# Residue replacements in an antibody Fv modelled against a VapC toxin

The target was a bacterial VapC family toxin from a type II toxin-antitoxin system, or possibly one domain of it. The site spanned helices and loops in the first half of the chain, together with residues near the C-terminus.

Target sequence: MNVLLDTHVLLWTLADSRKLSPAAVRVYQNPGNVIYVSAASFWEIGIKISLGKLSLHTANWTGELGKELELNGIRWLPIELAHCALVATLPFHHRDPFDRLLVAQALHEGMALMTADAALAAYEIKVVW

Starting Fv: VH: EVQLVESGGGLVQPGGSLRLSCAASGFTSLDSSMHWVRQAPGKGLEWVGLILLRLLMVIYDPKFQDRATISADNSKNTAYLQMNSLRAEDTAVYYCARDYDDNSLYWGQGTLVTVSS VL: DIQMTQSPSSLSASVGDRVTITCRASRDVSKFLNWYQQKPGKAPKVLIYYADNLKEGVPSRFSGSGSGTDYTLTISSLQPEDFATYYCLQHLLFDNTFGQGTKVEIK

Here is the predicted structure of the unmutated complex.
């Protein structure tokens, strides 16, 4: 199945894989599954850096994280107009704009969303955790 | 056999700086995070931020994001906390903590920083 | 940002009493909540992780429960050594937040 990582699961996967649940690890490691990260997650990281909430040791953080994606076989999911359109119709079970876009992408692309955040299960998506 | 030791505390004048170190031993993996937490005398615990050791990515509590710098030197198994422009309310015991696989924290003993004129 | 409201702020109880401490999160934290005990002059120690799992070496009189926004630490029969301050910590995302603490005094 195709699996979209949320931003926190992406960072756990790259930096602290011991934090992933046993079920998440099995899904991530299954060669029959395809793992994606959204452009929305990198936008969220960029916003948090600009606000000072998050920092990295290098200005080339996109290059470093991009290399980690390649090394881990994680595919890129760009933001398309159809994703933006679907966000506009989502009920407000969750207010975080980054998470709402991830949900819209998962719905539109028919992907499971890997997230530890149980609040996202209120949407009609498959949640993996 | 794991150990975390904070150092660099002491008396600081208002407007001064703190530069704390947290030396780790007995930890074998960089797939972990190091946290800084402080506690003013007679007060509760206050999370300052964390560093993801493998990526050297730092996440701050909003209260500290403009005042604190967290860093690490993985070759020395040491994390750092820097704060400038200290005020009396920054008087606290500063703890470092490192997470276990179950996301619970293992704590150092703390180091006292006193800000007074 | 996730806010944690811990209650009560303090309590006095007799040895053998059942003690209940609560934490309420400003949003669903999906059981990413730990309980810590801190004795005077000491660093905190974990009691409960993931809302209801007892850490190895912690006495079985301690238990945790809850889901969503509401979480509870229970001491089934208070002992003299349980005189301490108790904190919850939410860690759902990287954004960590402590409750304000509950000081337990033995009468």
């Amino acid at each position: 199945m195709n699996v979209l990582l949320d931003t926190h699961v992406l960072l756990w996967t790259l930096a602290d894989s011991r934090k992933l649940s046993p079920a998440a690890v099995r899904v991530y490691q299954n060669p029959g599954n395809v793992i994606y990260v959204s452009a929305a997650s990198f936008w969220e990281i960029g916003i948090k850096i600009s606000l000072g909430k998050l920092s990295l040791h290098t200005a080339n953080w996109t290059g470093e994280l991009g290399k980690e994606l390649e090394l881990n076989g994680i595919r890129w999911l760009p933001i398309e107009l159809a994703h933006c359109a679907l966000v506009a119709t989502l009920p407000f079970h969750h207010r975080d704009p980054f998470d709402r876009l991830l949900v819209a992408q998962a719905l539109h692309e028919g992907m499971a969303l890997m997230t530890a955040d149980a609040a996202l299960a209120a949407y009609e998506i498959k949640v993996v955790w | 056999e794991v150990q975390l030791v904070e150092s660099g505390g002491g008396l600081v004048q208002p407007g001064g700086s703190l530069r704390l170190s947290c030396a780790a031993s007995g930890f074998t993996s960089l797939d972990s995070s190091m946290h800084w937490v402080r506690q003013a005398p007679g007060k509760g615990l206050e999370w300052v931020g964390l560093i993801l050791l493998r990526l050297l990515m730092v996440i701050y509590d909003p209260k500290f994001q403009d005042r604190a710098t967290i860093s690490a030197d993985n070759s020395k198994n040491t994390a750092y906390l820097q704060m400038n422009s200290l005020r009396a309310e920054d008087t606290a015991v500063y703890y470092c903590a490192r997470d276990y696989d179950d996301n619970s924290l293992y704590w150092g003993q703390g180091t006292l920083v006193t800000v007074s004129s | 940002d996730i806010q944690m409201t811990q209650s009560p702020s303090s309590l006095s109880a007799s040895v053998g009493d059942r003690v209940t401490i609560t934490c309420r999160a400003s949003r669903d934290v999906s059981k990413f909540l730990n309980w810590y005990q801190q004795k005077p002059g000491k660093a905190p120690k974990v009691l409960i992780y993931y809302a209801d799992n007892l850490k190895e070496g912690v006495p079985s009189r301690f238990s945790g429960s809850g889901s969503g926004t509401d979480y509870t630490l229970t001491i089934s029969s208070l002992q003299p050594e349980d005189f301490a301050t108790y904190y919850c910590l939410q860690h759902l995302l990287f954004d960590n937040t402590f409750g304000q603490g509950t000081k337990v005094e033995i009468k």

All structures and binding outcomes were computed predictions, not measurements. Numbering is sequential along each chain; H: and L: mark the antibody's heavy and light chains, and unprefixed residues belong to the target. Each round modified the baseline, the best design up to that point.

## 1. H:Leu55, H:Val58 and L:Phe94

This round put phenylalanine in place of H:Leu55, threonine in place of H:Val58 and serine in place of L:Phe94. The leucine had contacted Ala15 and Leu65, the valine had paired backbones with Ser55, and L:Phe94 had rested against His8, Leu11 and Trp12.

Engineered into the baseline, these replacements loosened predicted binding. H:Phe55 added contact with Leu14, and H:Thr58 kept the pairing. L:Ser94 hydrogen-bonded to His8 and Trp12 but left Leu11, while framework bonds to Leu51 and Lys53 disappeared. Polar bonds may have been a poor substitute for aromatic packing.

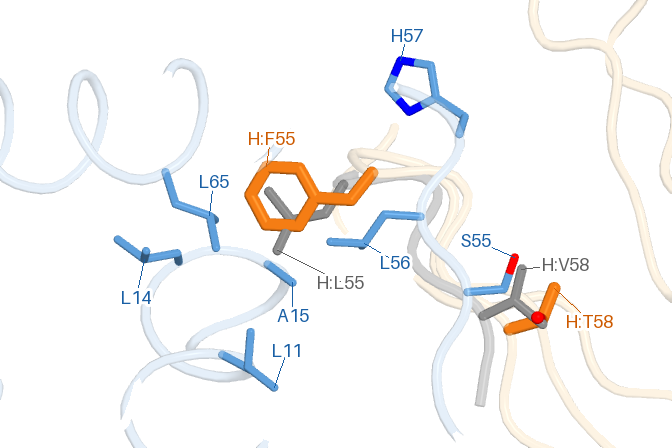
Phenylalanine at H:55 and threonine at H:58 near Ala15, Ser55 and Leu65, with old side chains gray, new ones orange and target residues blue. In every panel, a dashed line is a polar contact in that particular model; the description keeps to bonds found in a majority of the models.

## 2. H:Asp31 and L:Leu92

Tryptophan was placed at H:Asp31, whose backbone bonded to Arg18, and lysine at L:Leu92, which touched Ala116.

The pair made the Fv bind about the same in the model, and the baseline stood. The tryptophan lay along Leu14 through Ser17. The lysine formed a salt bridge with Asp117 as L:Arg27 lost its own, so gains and losses possibly cancelled.

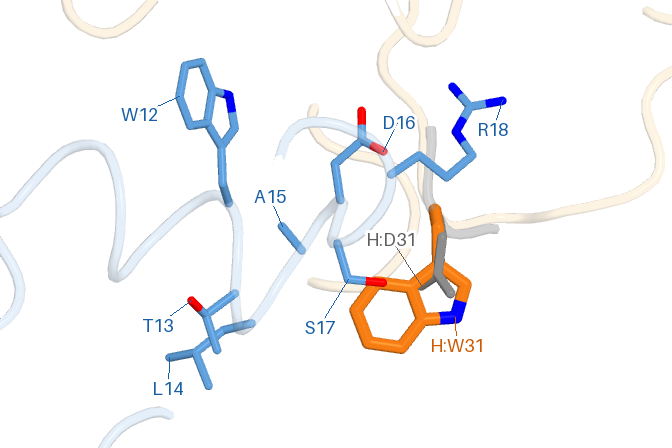
Tryptophan at H:31 beside the target stretch from Trp12 to Arg18.

## 3. H:Leu55 and L:Phe94

The variant carried tyrosine in place of H:Leu55, next to Ala15 and Leu65, and isoleucine in place of L:Phe94, next to His8, Leu11 and Trp12.

Predicted affinity worsened sharply, and no reliable complex emerged. As in round 1, H:55 had grown and L:94 had lost its ring, so the two effects could not be separated.

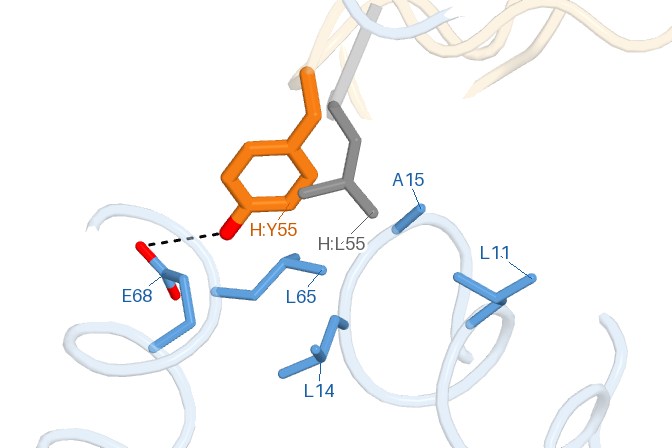
Tyrosine at H:55 with Leu14, Ala15, Leu65 and Glu68.

## 4. H:Ser33, H:Val58 and L:Ser30

Glycine replaced H:Ser33, which grazed Asp16, and threonine replaced H:Val58, the backbone partner of Ser55. Isoleucine replaced L:Ser30, which bonded to the Ala118 backbone.

The variant showed greatly reduced predicted binding. L:Ile30 traded that hydrogen bond for packing on Ala116 and Asp117, H:Thr58 added a bond to Ser55, and H:Leu55 shifted from Leu65 to Glu68. These modest changes did not explain so large a decline.

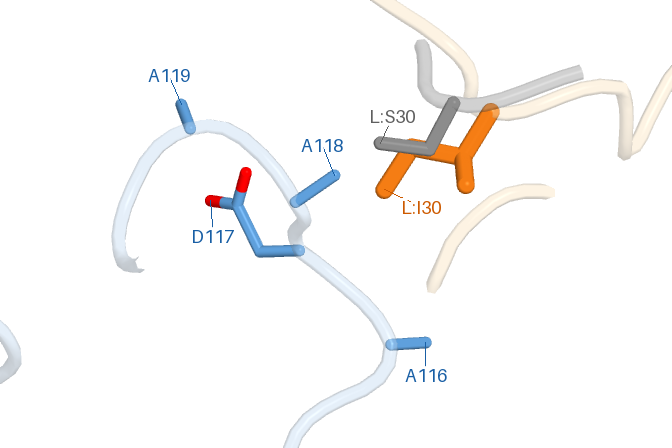
Isoleucine at L:30 beside Ala116, Asp117 and Ala118.

## 5. H:Ser33 and H:Ile59

Arginine was tested in place of H:Ser33, at the edge of Asp16, with methionine in place of H:Ile59, which lay against Leu54.

Modelled recognition of the target was far poorer than in the baseline, and the Fv could not be placed with confidence. Arginine could in principle pair with Asp16, but its bulk and the nearby positive Lys19 may have counted against it.

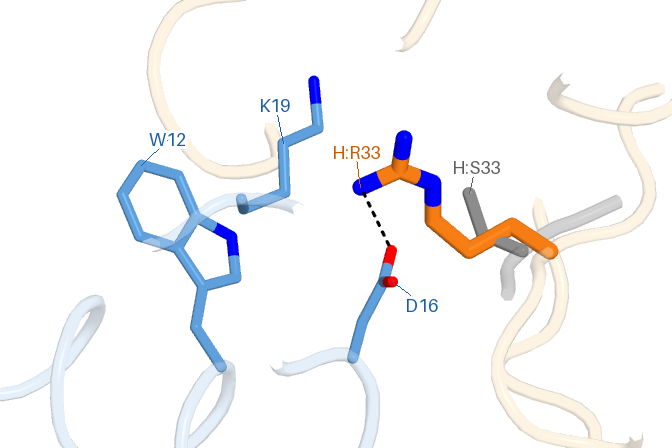
Arginine at H:33 with Trp12, Asp16 and Lys19.

## 6. H:Leu52 and H:Leu55

This round introduced glutamate in place of H:Leu52 and isoleucine in place of H:Leu55. Both leucines had covered Ala15, and the second also reached Leu65.

Expected affinity was compromised. Both new residues still touched Ala15, but the glutamate sat close to Asp16 and the isoleucine fell short of Leu65. Charge repulsion and thinner hydrophobic cover were plausible causes.

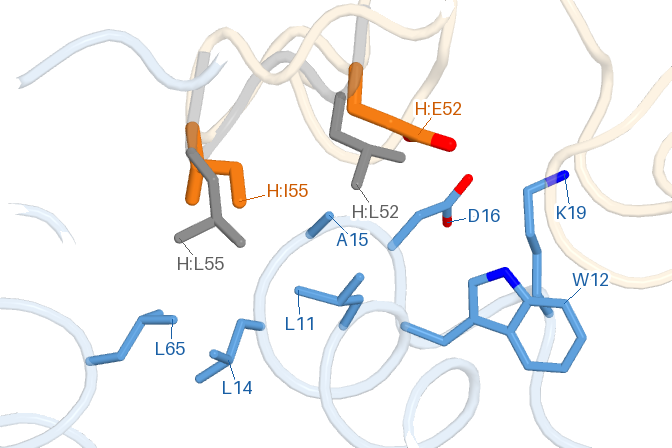
Glutamate at H:52 and isoleucine at H:55 around Ala15, Asp16 and Leu65.

## 7. H:Ile59 and L:Phe32

Methionine replaced H:Ile59, the neighbour of Leu54, and serine replaced L:Phe32, which contacted Ala116 and Trp129.

Together they weakened computed binding. The methionine still met Leu54, whereas the serine made no lasting contact, and H:Tyr60 lost a bond to Lys53. Removal of the aromatic surface probably contributed.

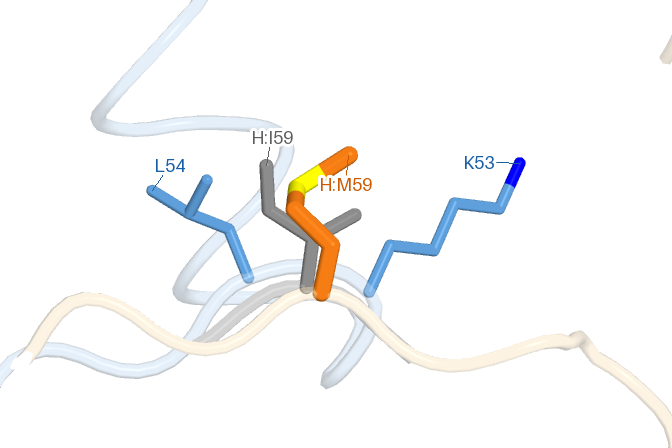
Methionine at H:59 beside Lys53 and Leu54.

## 8. H:Ile59 and H:Tyr100

The replacements were threonine in place of H:Ile59, which packed against Leu54, and leucine in place of H:Tyr100, which had no stable partner.

They made the Fv bind much worse in the prediction, which yielded no dependable pose. Threonine, smaller and more polar, may have covered Leu54 poorly, although every variant that altered H:59 also carried another change.

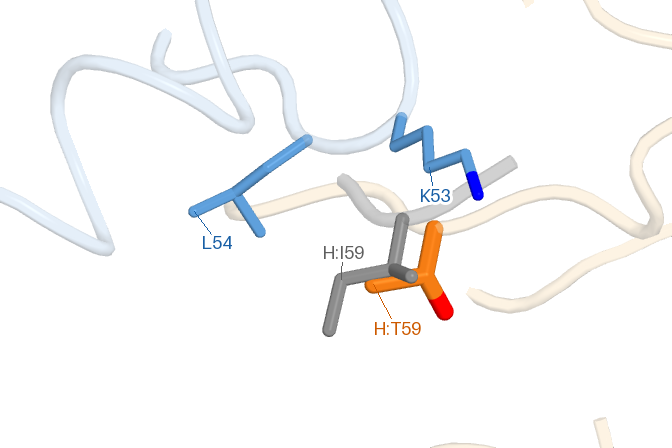
Threonine at H:59 with Lys53 and Leu54.

## 9. H:Tyr100 and L:Ser30

Aspartate replaced the unengaged H:Tyr100, and isoleucine again replaced L:Ser30, the hydrogen-bond partner of Ala118.

Computed affinity worsened. The aspartate only brushed Arg18, forming no salt bridge. The isoleucine again settled on Ala116 and Asp117, and L:Phe32 lost Trp129. With round 4, this suggested that a small polar residue better suited L:30.

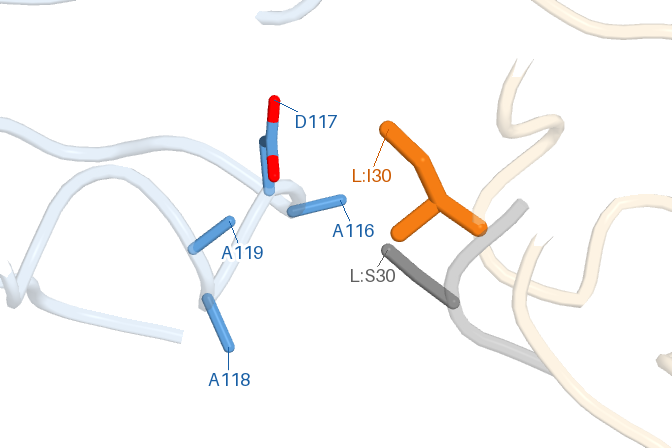
Isoleucine at L:30 with target residues Ala116 to Ala119.

## 10. H:Asp31, L:Leu92 and L:Leu93

This round placed lysine at H:Asp31, arginine at L:Leu92 and isoleucine at L:Leu93. The original residues had engaged Arg18, Ala116 and His8, respectively.

The variant showed a large reduction in modelled binding. The Arg18 and His8 contacts survived, and L:Arg92 bridged to Asp117, but L:Arg27 lost that partner and L:Ser30 lost Ala118. A similar salt-bridge exchange had been tolerated in round 2, so it seemed insufficient as an explanation. Added positive charge near Arg18 was another candidate.

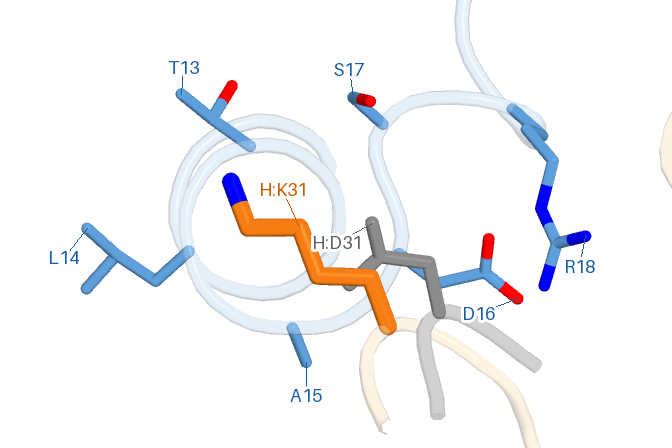
Lysine at H:31 beside Ala15, Asp16, Ser17 and Arg18.

## 11. H:Tyr100 and L:Leu92

The variant had glycine in place of H:Tyr100, which lacked a steady contact, and methionine in place of L:Leu92, which touched Ala116.

Predicted recognition improved, and this design became the baseline. The glycine lightly touched Arg18 and the methionine packed against Asp117. H:Asp31 gained a bond to Ser17 and L:Asp1 a salt bridge to Lys53, while H:Met57 left Leu54. Removing an idle ring may have let the heavy-chain CDR3 loop settle, though neither replacement was tested alone.

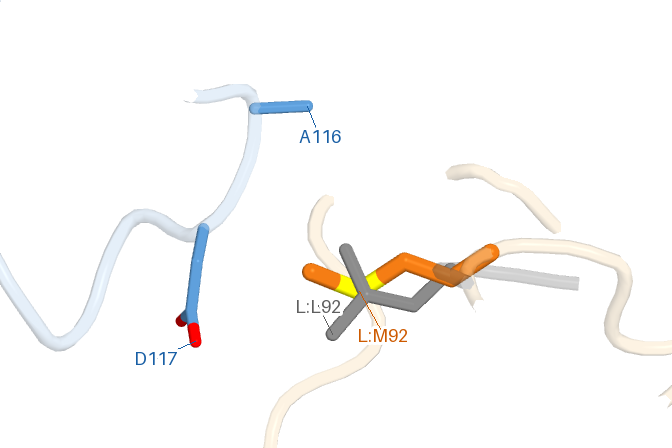
Methionine at L:92 beside Ala116 and Asp117.

## 12. H:Gly100, H:Asp101 and L:Leu93

Asparagine replaced H:Gly100 and glutamate replaced H:Asp101, both then at the fringe of Arg18. Phenylalanine replaced L:Leu93, which contacted His8.

Expected affinity was essentially unaltered, and the baseline was retained. H:Glu101 packed against Arg18, and L:Phe93 reached Asp117 as well as His8. The extra contact brought no evident benefit, but glycine did not appear indispensable at H:100.

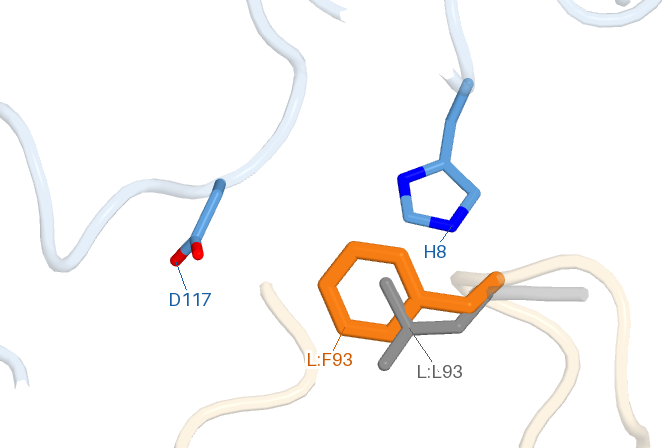
Phenylalanine at L:93 with His8 and Asp117.

## 13. H:Asp99 and L:Asn96

This round put serine in place of H:Asp99, which sat near the like-charged Asp16, and glutamine in place of L:Asn96, which had no persistent contact.

Built into the baseline, the pair loosened predicted binding. The serine backbone bonded to Arg18, the glutamine stayed unengaged, and L:Asp1 lost its bridge to Lys53. Removing a repulsion should have been favorable, and the contacts did not clearly account for the result.

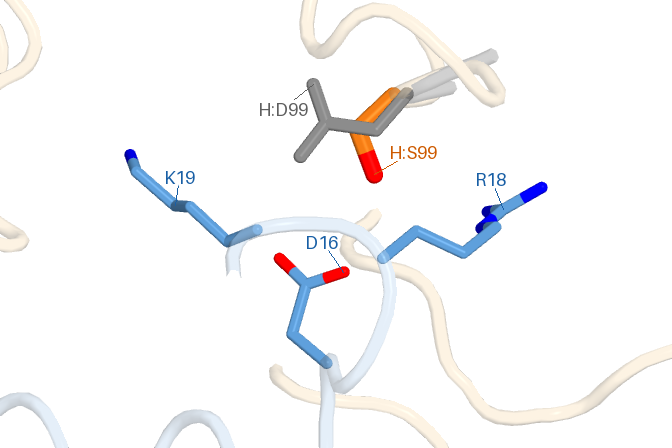
Serine at H:99 with Asp16, Arg18 and Lys19.

## 14. H:Ser32, L:His91 and L:Asn96

Glycine replaced H:Ser32, whose backbone paired with Ala15, and aspartate replaced L:His91, which hydrogen-bonded to Lys19. Glutamine again replaced the unengaged L:Asn96.

The combination made the Fv bind better in the model and became the baseline. The glycine kept the backbone bond, the glutamine remained free, and L:Asp91 formed a salt bridge with Lys19. L:Tyr50 gained a bond to Trp129 and L:Leu93 spread onto Leu11 and Trp12, while L:Met92 left Asp117. Charge pairing with Lys19 was a likely, though not isolated, contributor.

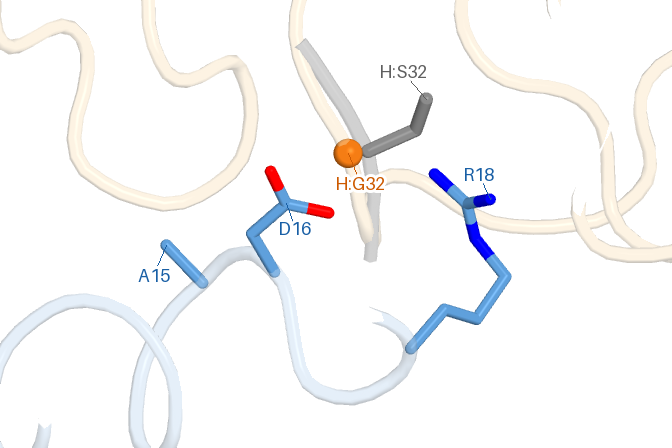
Glycine at H:32 beside Ala15, Asp16 and Arg18.

## 15. H:Asp99 and H:Asn103

Serine was again tested in place of H:Asp99, which now bridged to Arg18 while remaining near Asp16. It was joined by glutamine in place of H:Asn103, which rested on Arg18.

Predicted affinity improved, and both replacements were carried forward. The serine only skimmed Asp16 and Arg18. The longer glutamine bonded to the Arg18 backbone and packed against Lys19, which L:Phe32 also reached. Given round 13, the serine's value seemed to depend on context; perhaps its charge became dispensable once L:Asp91 served Lys19.

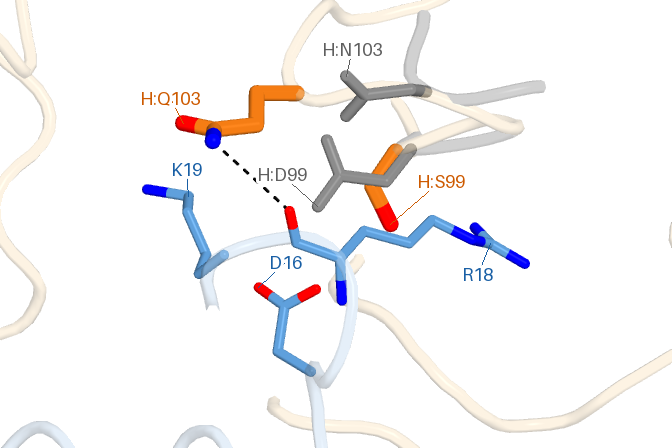
Serine at H:99 and glutamine at H:103 near Asp16, Arg18 and Lys19, with the old binder laid onto the new pose.

## 16. H:Gly100, H:Gln103 and L:Phe32

Glutamate replaced H:Gly100, whose backbone bonded to Arg18, and aspartate replaced H:Gln103, which engaged Arg18 and Lys19. Leucine replaced L:Phe32, then touching Trp12, Lys19 and Ala116.

The variant showed greatly reduced computed binding, and the baseline stood. H:Glu100 kept the backbone bond, and H:Asp103 bridged to Lys19 but lay near Asp16. The leucine retained only Trp12. Crowded negative charge and lost aromatic packing probably outweighed the new salt bridges.

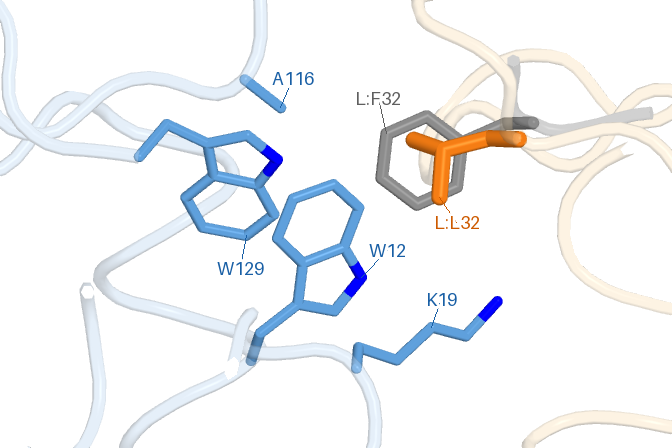
Leucine at L:32 with Trp12, Lys19, Ala116 and Trp129.

## 17. H:Met57, H:Val58 and L:Phe94

Glutamate replaced H:Met57, which lay among Leu11, Leu54 and Leu56, and tyrosine replaced H:Val58, the partner of Ser55. Valine replaced L:Phe94, by then surrounded by Thr7, His8, Leu11, Lys48 and Leu54.

Modelled recognition was far poorer than in the baseline, with no trustworthy pose. A charge among leucines and a small side chain in the phenylalanine's pocket could each have disrupted the hydrophobic core.

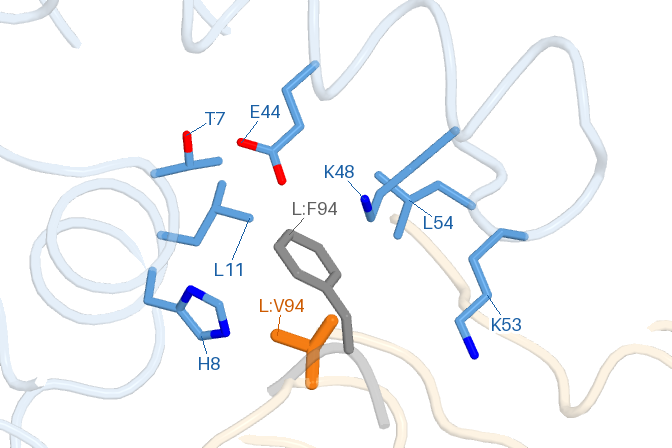
Valine at L:94 with His8, Leu11, Lys48 and Leu54, with the variant laid onto the earlier design's pose.

## Final design and the preferences of the site

The best design was that of round 15, which combined the replacements from rounds 11, 14 and 15. Its interface was modelled with confidence, and its predicted binding far exceeded that of the starting Fv.

Final Fv: VH: EVQLVESGGGLVQPGGSLRLSCAASGFTSLDGSMHWVRQAPGKGLEWVGLILLRLLMVIYDPKFQDRATISADNSKNTAYLQMNSLRAEDTAVYYCARSGDDQSLYWGQGTLVTVSS VL: DIQMTQSPSSLSASVGDRVTITCRASRDVSKFLNWYQQKPGKAPKVLIYYADNLKEGVPSRFSGSGSGTDYTLTISSLQPEDFATYYCLQDMLFDQTFGQGTKVEIK

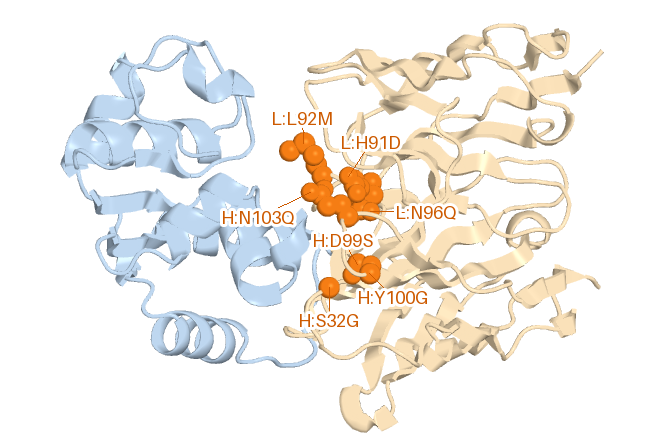
The whole final complex, with the target pale blue, the binder pale orange and side chains that differ from the start as orange spheres.

Because replacements always came in groups, preferences at single positions remained inferences. The predictions favored a hydrophobic core: phenylalanine at L:94, leucine or phenylalanine at L:93, methionine at H:57 and isoleucine at H:59, together covering His8, Leu11, Trp12 and Leu54. Leucines at H:52 and H:55 suited Ala15, and phenylalanine at L:32 spanned Trp12, Lys19 and Ala116. Backbone bonds from H:Val58 and H:Tyr60 held the loop bearing Ser55 and Lys53, with L:Asp95 pairing with the lysine.

Around Asp16, Arg18 and Lys19, the predictions favored aspartate at L:91 facing the lysine, accompanied by glutamine at H:103 and small neutral residues at H:32, H:99 and H:100. They disfavored variants that added acids near Asp16, removed the rings at L:32 or L:94, altered H:Ser33 or H:Ile59, or put isoleucine in place of L:Ser30.